How can a small helical protein grip a surface where hydrophobic side chains lie among positively charged lysines? This site on cytochrome c-550 from Bradyrhizobium diazoefficiens poses that problem: a binder has to cover the nonpolar patches while leaving each charge either paired or open to water.

Target sequence: QDAAAGKTSFNKCLACHAIGEGAKNKVGPELNGLNGRKSGTAPDYSYSDANKNSGITWDEATFKEYIKDPKAKIPGTKMAFAGIKNETEINNLWTFVSQFDKDGKIKQ

Starting minibinder, 75 residues: LNLSRAQRRILRLGYEMLRTGSKRVSDEHTRVLKRNLSRMSDEEAARLMETVQRYVNFMVDASDEAVRAMIRRLQ

The predicted pose of the binder on its target:
Amino acid sequence: QDAAAGKTSFNKCLACHAIGEGAKNKVGPELNGLNGRKSGTAPDYSYSDANKNSGITWDEATFKEYIKDPKAKIPGTKMAFAGIKNETEINNLWTFVSQFDKDGKIKQ
Amino acid sequence: LNLSRAQRRILRLGYEMLRTGSKRVSDEHTRVLKRNLSRMSDEEAARLMETVQRYVNFMVDASDEAVRAMIRRLQ
């Protein structure tokens, strides 16, 4: 697993998301502290009902299923995203994103 | 490319955001994207976001030459 490659792949998320210290909501919520966060609960962000009601708590398995086909995992999601299908890219992306705690600091 | 003027602007701003890492460009990209989304039905917004994401994925995955050629066609 490769966090540096994951950072490069995270550029695909920057249209909607930010991560790290000082990250703010954009079109989508900031992604700090994603591991263990319940879908639809980022502070100061207005989620769709589908995300709020999904019952999903984010972890590695759930993230990987979601990113492959967001509409299949959360029907009605506003994330109209064809997905990332390459398993190595998905693994690296999770490795990068999961480093960040709720304050946008990298876990040591 | 069958893209509206608004779509072309959004995609060009996305490219500049990725290329420069500029907070100012990122803020402008977000502002323009949110403004367009606020004027749309849920279905139209989903199609816009799908288009935006498809082009961003291309900008990250493709060669620099291919990306620059695509950007020239967005002018």
């Amino acid at each position: 697993q490769d966090a540096a490659a994951g950072k490069t792949s995270f550029n695909k998320c920057l249209a909607c998301h930010a991560i790290g210290e000082g990250a703010k909501n954009k079109v989508g919520p900031e992604l700090n502290g994603l591991n263990g966060r319940k879908s639809g609960t980022a502070p100061d962000y207005s989620y769709s009902d589908a995300n709020k009601n999904s019952g999903i708590t984010w972890d590695e398995a759930t993230f990987k299923e979601y990113i492959k086909d967001p509409k299949a995992k959360i029907p009605g999601t506003k994330m109209a995203f064809a997905g990332i299908k390459n398993e190595t890219e998905i693994n690296n992306l999770w490795t990068f994103v999961s480093q960040f705690d709720k304050d946008g600091k990298i876990k040591q | 490319l069958n893209l509206s003027r608004a779509q072309r602007r959004i995609l060009r701003l996305g490219y500049e955001m990725l290329r420069t890492g500029s907070k100012r460009v990122s803020d402008e990209h977000t502002r323009v994207l949110k403004r367009n989304l606020s004027r749309m039905s849920d279905e139209e917004a989903a199609r816009l976001m799908e288009t935006v994401q498809r082009y961003v994925n291309f900008m990250v995955d493709a060669s620099d030459e291919a990306v620059r050629a695509m950007i020239r066609r967005l002018q």

All structures and outcomes here come from computational predictions assessed at the interface, and none is measured.

At the start, binder helix 1 lies against target N11 and L14, helix 2 against target A15, K26 and V27, and helix 3 against target N11, K12, K78 and F81. Each variant edits the working design, meaning the best binder so far, and is compared with it.

In which direction, if any, does G14M/S26D/L48F/R68A move binding?

Prediction: Slightly upward. Binder M14 packs against target L14 and A15, where glycine had no steady contact, and binder D26 turns a hydrogen bond to target K26 into a salt bridge. Binder positions 48 and 68 make no lasting target contact. Added nonpolar cover and charge pairing plausibly outweigh contacts lost by binder L18 and K34. All four edits are carried forward.

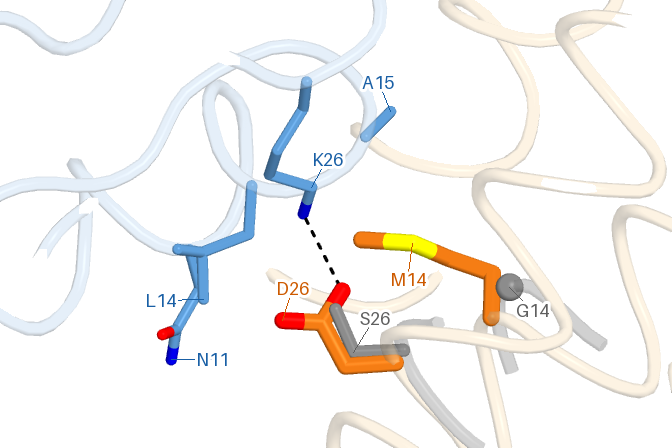
G14M and S26D beside target N11, L14, A15 and K26, with old side chains gray, new ones orange and target residues blue. Only one of the repeated predictions is pictured each time, with dashes for its possible hydrogen bonds; the text counts only contacts that most of the models share.

Is H29L/T30Y/D42I/D61Q affinity-enhancing, affinity-reducing or affinity-neutral?

Prediction: Strongly affinity-reducing. The edits remove the binder aspartates that pair with target K78 and K12, and replace residues resting on target A15 and K26. The variant cannot be placed reliably on the target, so lost charge pairing is only a possible cause. The working design stands.

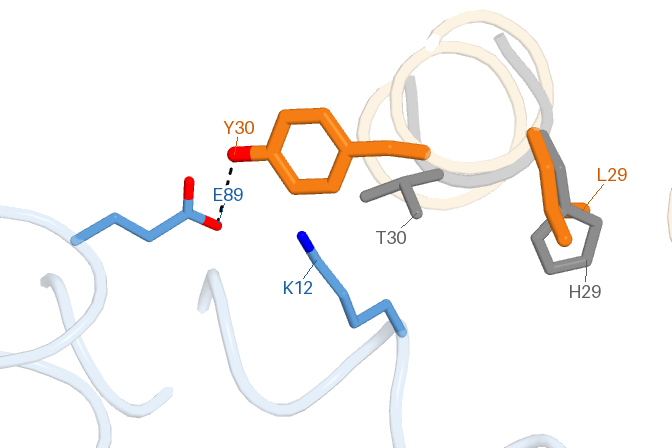
T30Y and H29L, with the old binder overlaid on the new pose and target K12 and E89 drawn.

Suppose D26A/H29M/D61E is introduced. What happens to binding?

Prediction: It probably weakens greatly. Binder A26 cannot form the salt bridge to target K26, and binder D42 stops packing against target K78. Binder M29 still meets target A15, while E61 keeps the bridge to target K12 and stays near the like-charged target E89. The missing K26 bridge is the clearest suspect, though it is not isolated. Nothing is kept.

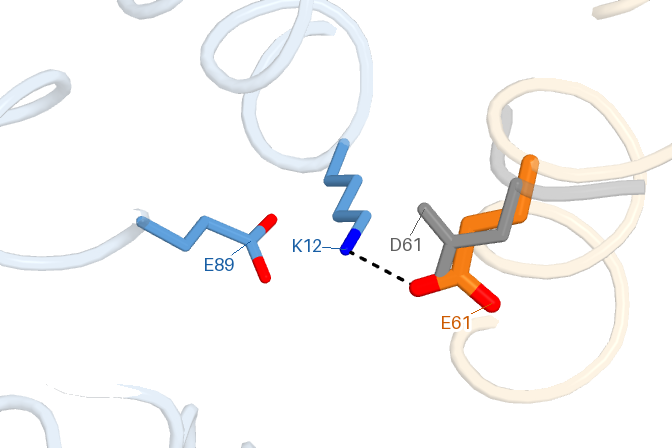
D61E with target K12 and E89.

Is M17W/A46W/E50I/N57W a better binder than the working design?

Prediction: No, it is a poorer binder. Binder W46, I50 and W57 spread over target K71 and the stretch from M79 to I84. However, binder W17 only grazes target L14, and binder Q53 and V56 lose their contacts with target K12. The bulky rings may gain new surface at the expense of the existing fit. The edits are dropped.

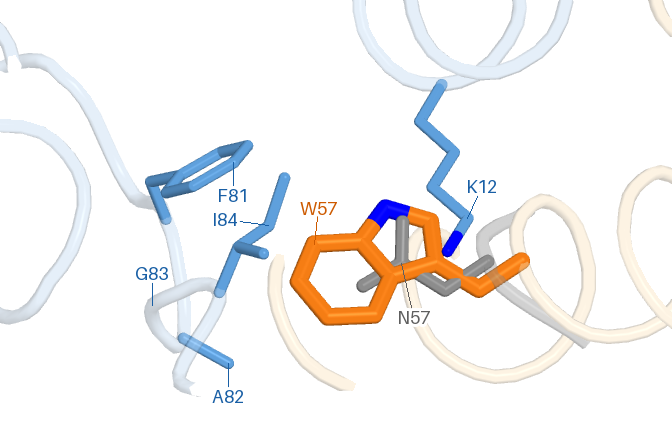
N57W with target K12, F81, A82, G83 and I84.

Is M14L/K34W/E50V/N57E a poorer binder than the working design?

Prediction: Yes, far poorer. In the working design, binder M14 covers target L14 and A15, binder K34 leans on target V27, and binder N57 lies along target K12. The variant has no trustworthy bound arrangement, so its contacts cannot show which edit matters. It is set aside.

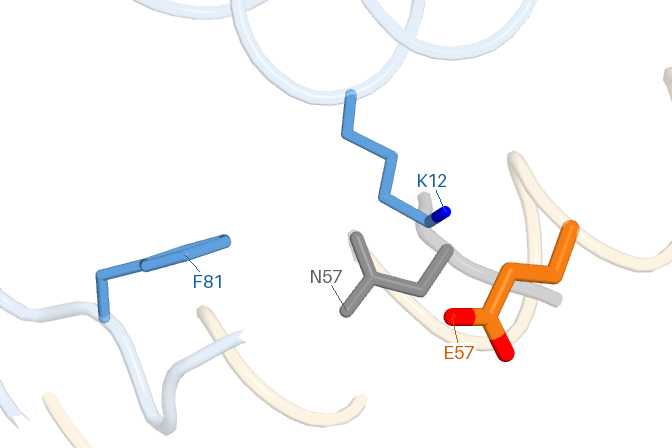
N57E with target K12 and F81.

Where does M17F/D26A/D42E land relative to the working design?

Prediction: Below it. Binder F17 preserves the contact with target L14, but A26 gives up the bridge to target K26, and the longer E42 only brushes target K78. Both variants containing D26A fare worse, which suggests that a negative charge helps here, although each carries other edits. The working design is unchanged.

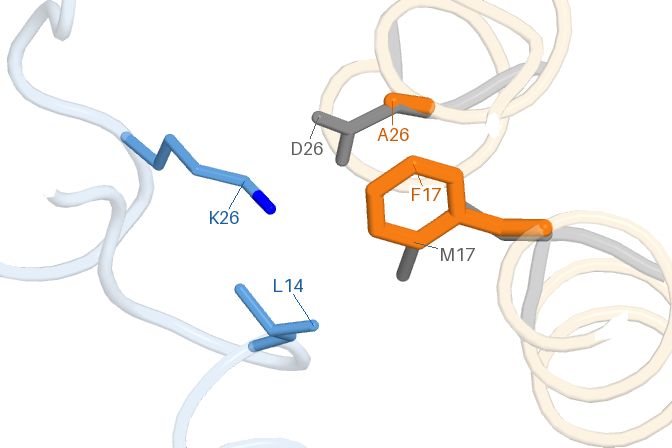
M17F and D26A with target L14 and K26.

Which way, if at all, does binding shift with M17R/L18T/D42E/Q53M?

Prediction: Sharply downward. Binder R17 and T18 hardly reach target L14 and N11, and binder E42 loses hold of target K78. Binder M53 still meets target F81, but lacks the amide that donated a hydrogen bond to the backbone of target K12. Loosening at several points probably adds up, and the variant is discarded.

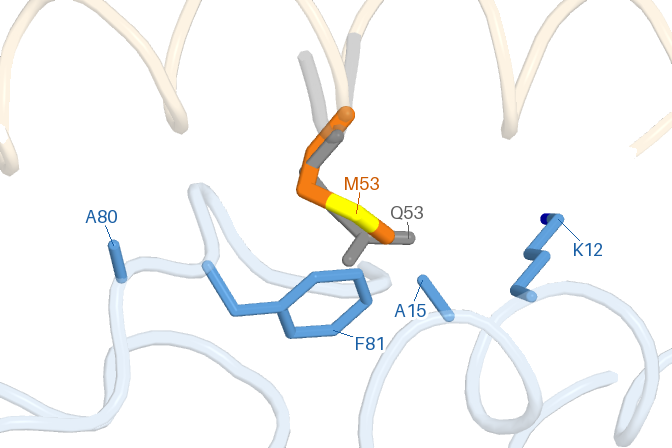
Q53M with target K12, A15, A80 and F81.

Does M17F/S22N/D27E/V52I count as affinity-enhancing, affinity-reducing or affinity-neutral?

Prediction: Mildly affinity-enhancing. Of these binder positions, only 17 steadily touches the target, resting on L14 both before and after. A rigid aromatic ring may suit that leucine better than flexible methionine does, but the other edits could contribute indirectly. All four join the working design.

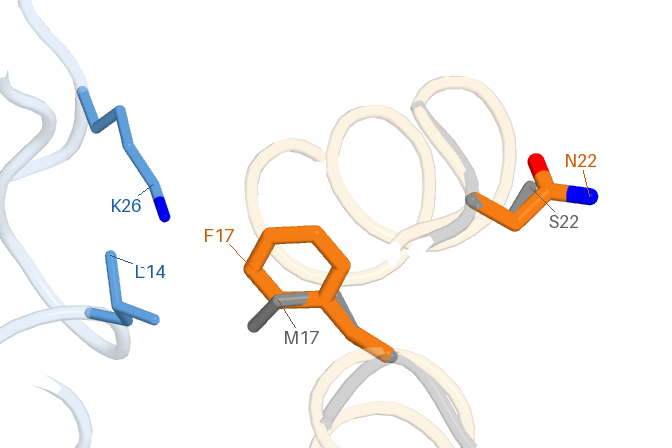
M17F and S22N with target L14 and K26.

If S4T/E16L/D64K/A66E is introduced, what becomes of binding?

Prediction: Probably little change at all. None of these positions holds onto the target. Elsewhere, binder M49 gains packing against target M79 and F81, while binder L37 leaves target V27 and binder D42 loses its bridge to target K78. These shifts may cancel. The edits are not adopted.

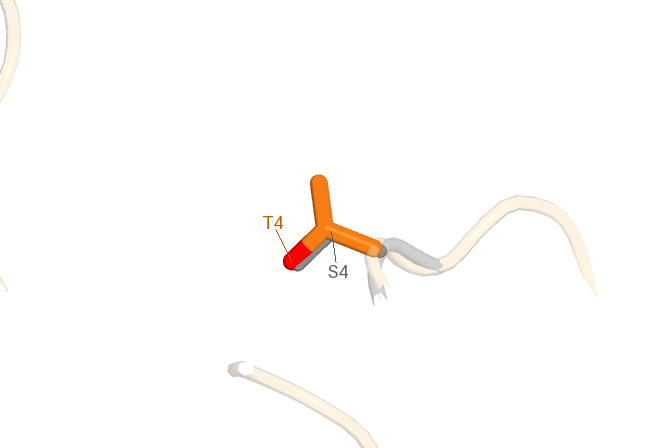
S4T, with no target residue near enough to draw.

Does M14V/T30D/E50Y make a better binder than the working design?

Prediction: No, a slightly poorer one. Binder D30 adds a hydrogen bond to the backbone of target V27, and binder position 50 trades target F81 for A82. The short binder V14 loses target L14 and scarcely meets A15, and the bridge to target K78 also goes. Reduced reach at position 14 may help offset the gains. Nothing carries forward.

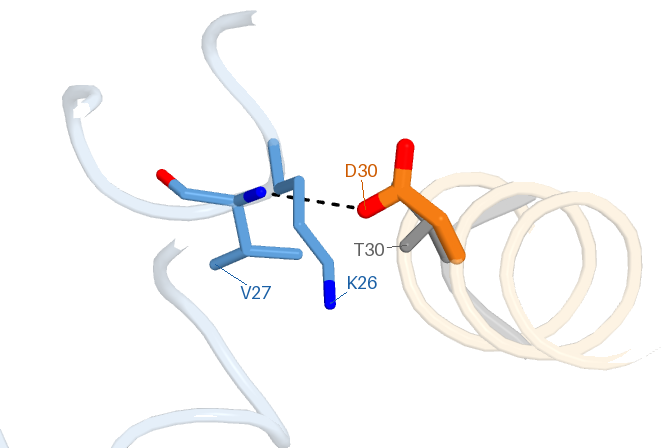
T30D with target K26 and V27.

Does L1S/E16L/T51V/A62G make a poorer binder than the working design?

Prediction: No, a slightly better one. Neither the old nor the new residues make steady target contacts, so the interface offers no direct explanation. This variant becomes the working design.

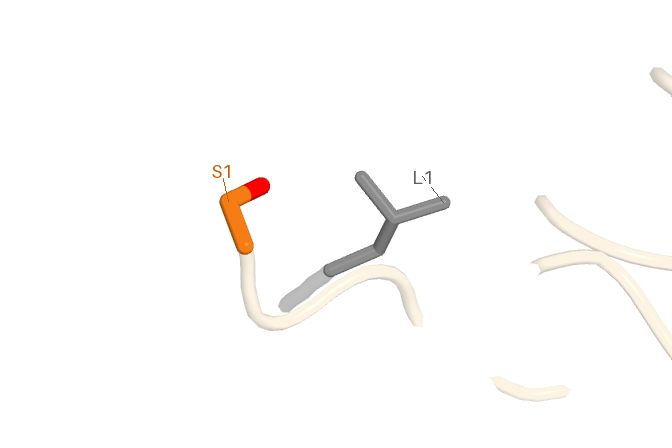
L1S, with no target residue close enough to show.

Where does F17M/D26E/D42E/A68R stand against the working design?

Prediction: Slightly below it. Binder M17 still meets target L14 and binder E26 still pairs with target K26, but E42 lets go of target K78. Binder M14 also loses its packing and Q53 its hydrogen bond. Together these losses may outweigh a new bridge from binder E50 to target K71. The edits are left behind.

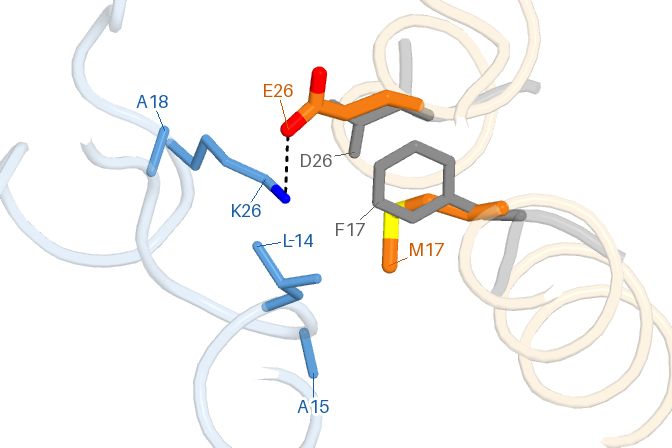
F17M and D26E with target L14, A15, A18 and K26.

In which direction, if any, does H29I/D64K/A66E take binding?

Prediction: Slightly upward. Binder I29 touches target A15 less than histidine did, and binder positions 64 and 66 remain out of steady contact. Binder N57 gains a hydrogen bond to the backbone of target A82, perhaps through a small change in how the helices sit. All three edits enter the working design.

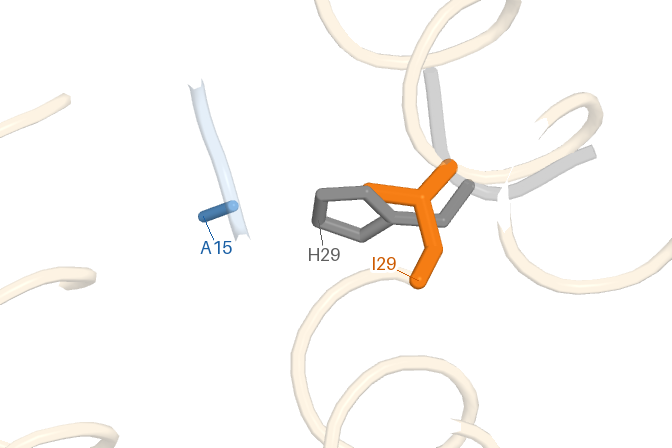
H29I with target A15.

Which category fits M14F/D42E/R54K: affinity-enhancing, affinity-reducing or affinity-neutral?

Prediction: Affinity-neutral. Binder F14 covers target L14 and A15 as methionine does, suggesting room for either large nonpolar residue. Binder E42 forfeits the bridge to target K78, while binder E50 gains one to target K71, possibly compensating. Binder position 54 has no steady partner. The working design stays as it is.

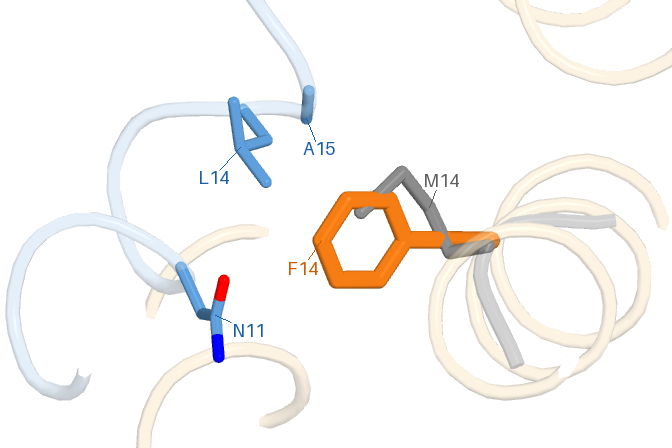
M14F with target N11, L14 and A15.

Suppose the binder receives I29V/K34W/V56E/N57I. How does binding respond?

Prediction: It probably weakens a great deal. The edits replace binder residues that lie against target V27 and K12, and remove the amide of binder N57. No dependable binding geometry emerges, so the cause is uncertain. The earlier variant combining K34W with an edit at position 57 behaves similarly, but neither separates the two. These edits are rejected.

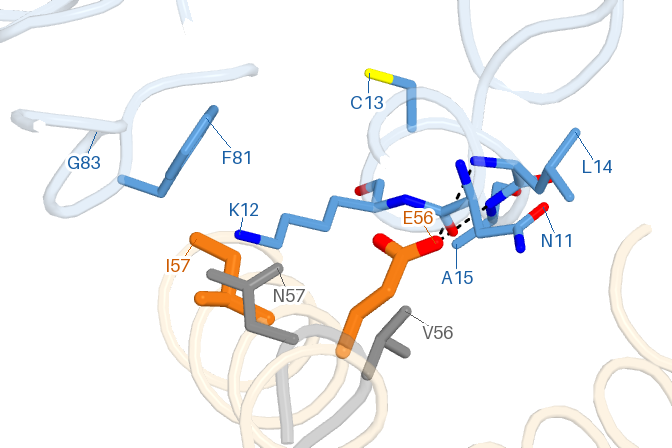
V56E and N57I with target residues including N11, K12, F81 and G83.

The best design overall is the one reached with H29I/D64K/A66E, which also carries G14M/S26D/L48F/R68A, M17F/S22N/D27E/V52I and L1S/E16L/T51V/A62G. Each step is slight, yet the result is predicted to bind far better than the start, with a confidently modelled interface.

Final sequence: SNLSRAQRRILRLMYLFLRTGNKRVDEEITRVLKRNLSRMSDEEAARFMEVIQRYVNFMVDGSKEEVAAMIRRLQ

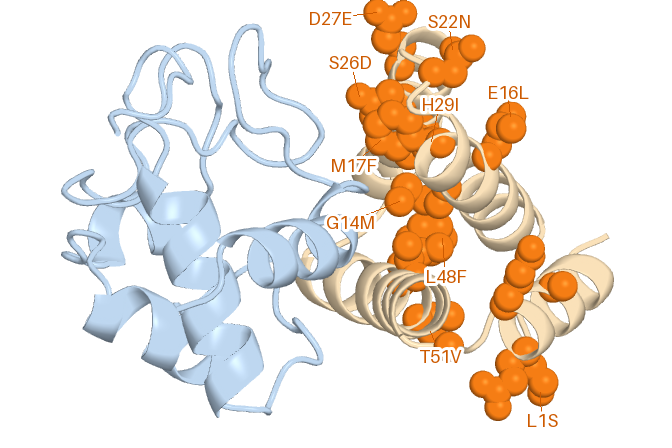
The whole final complex, with the target pale blue, the binder pale orange and side chains that differ from the start as orange spheres.

For this target, the predictions favor nonpolar packing bordered by acidic partners for the lysines. On binder helix 1, that means methionine or phenylalanine at 14 over target L14 and A15, supported by binder F17 and L18. On helix 2, binder D26 pairs with target K26, while binder L33 and K34 cover target V27. On helix 3, binder V56, V60 and D61 surround target K12, and the amide residues Q53 and N57 hydrogen-bond to the target backbone. Aspartate at binder position 42 engages target K78 better than glutamate does, although losing that bridge does not always carry a net cost.

The predictions disfavor variants that strip the charge from binder position 26, shorten position 14, crowd the interface with tryptophans or replace the residues around target K12. Because the edits always come in groups, these preferences remain inferences about individual positions.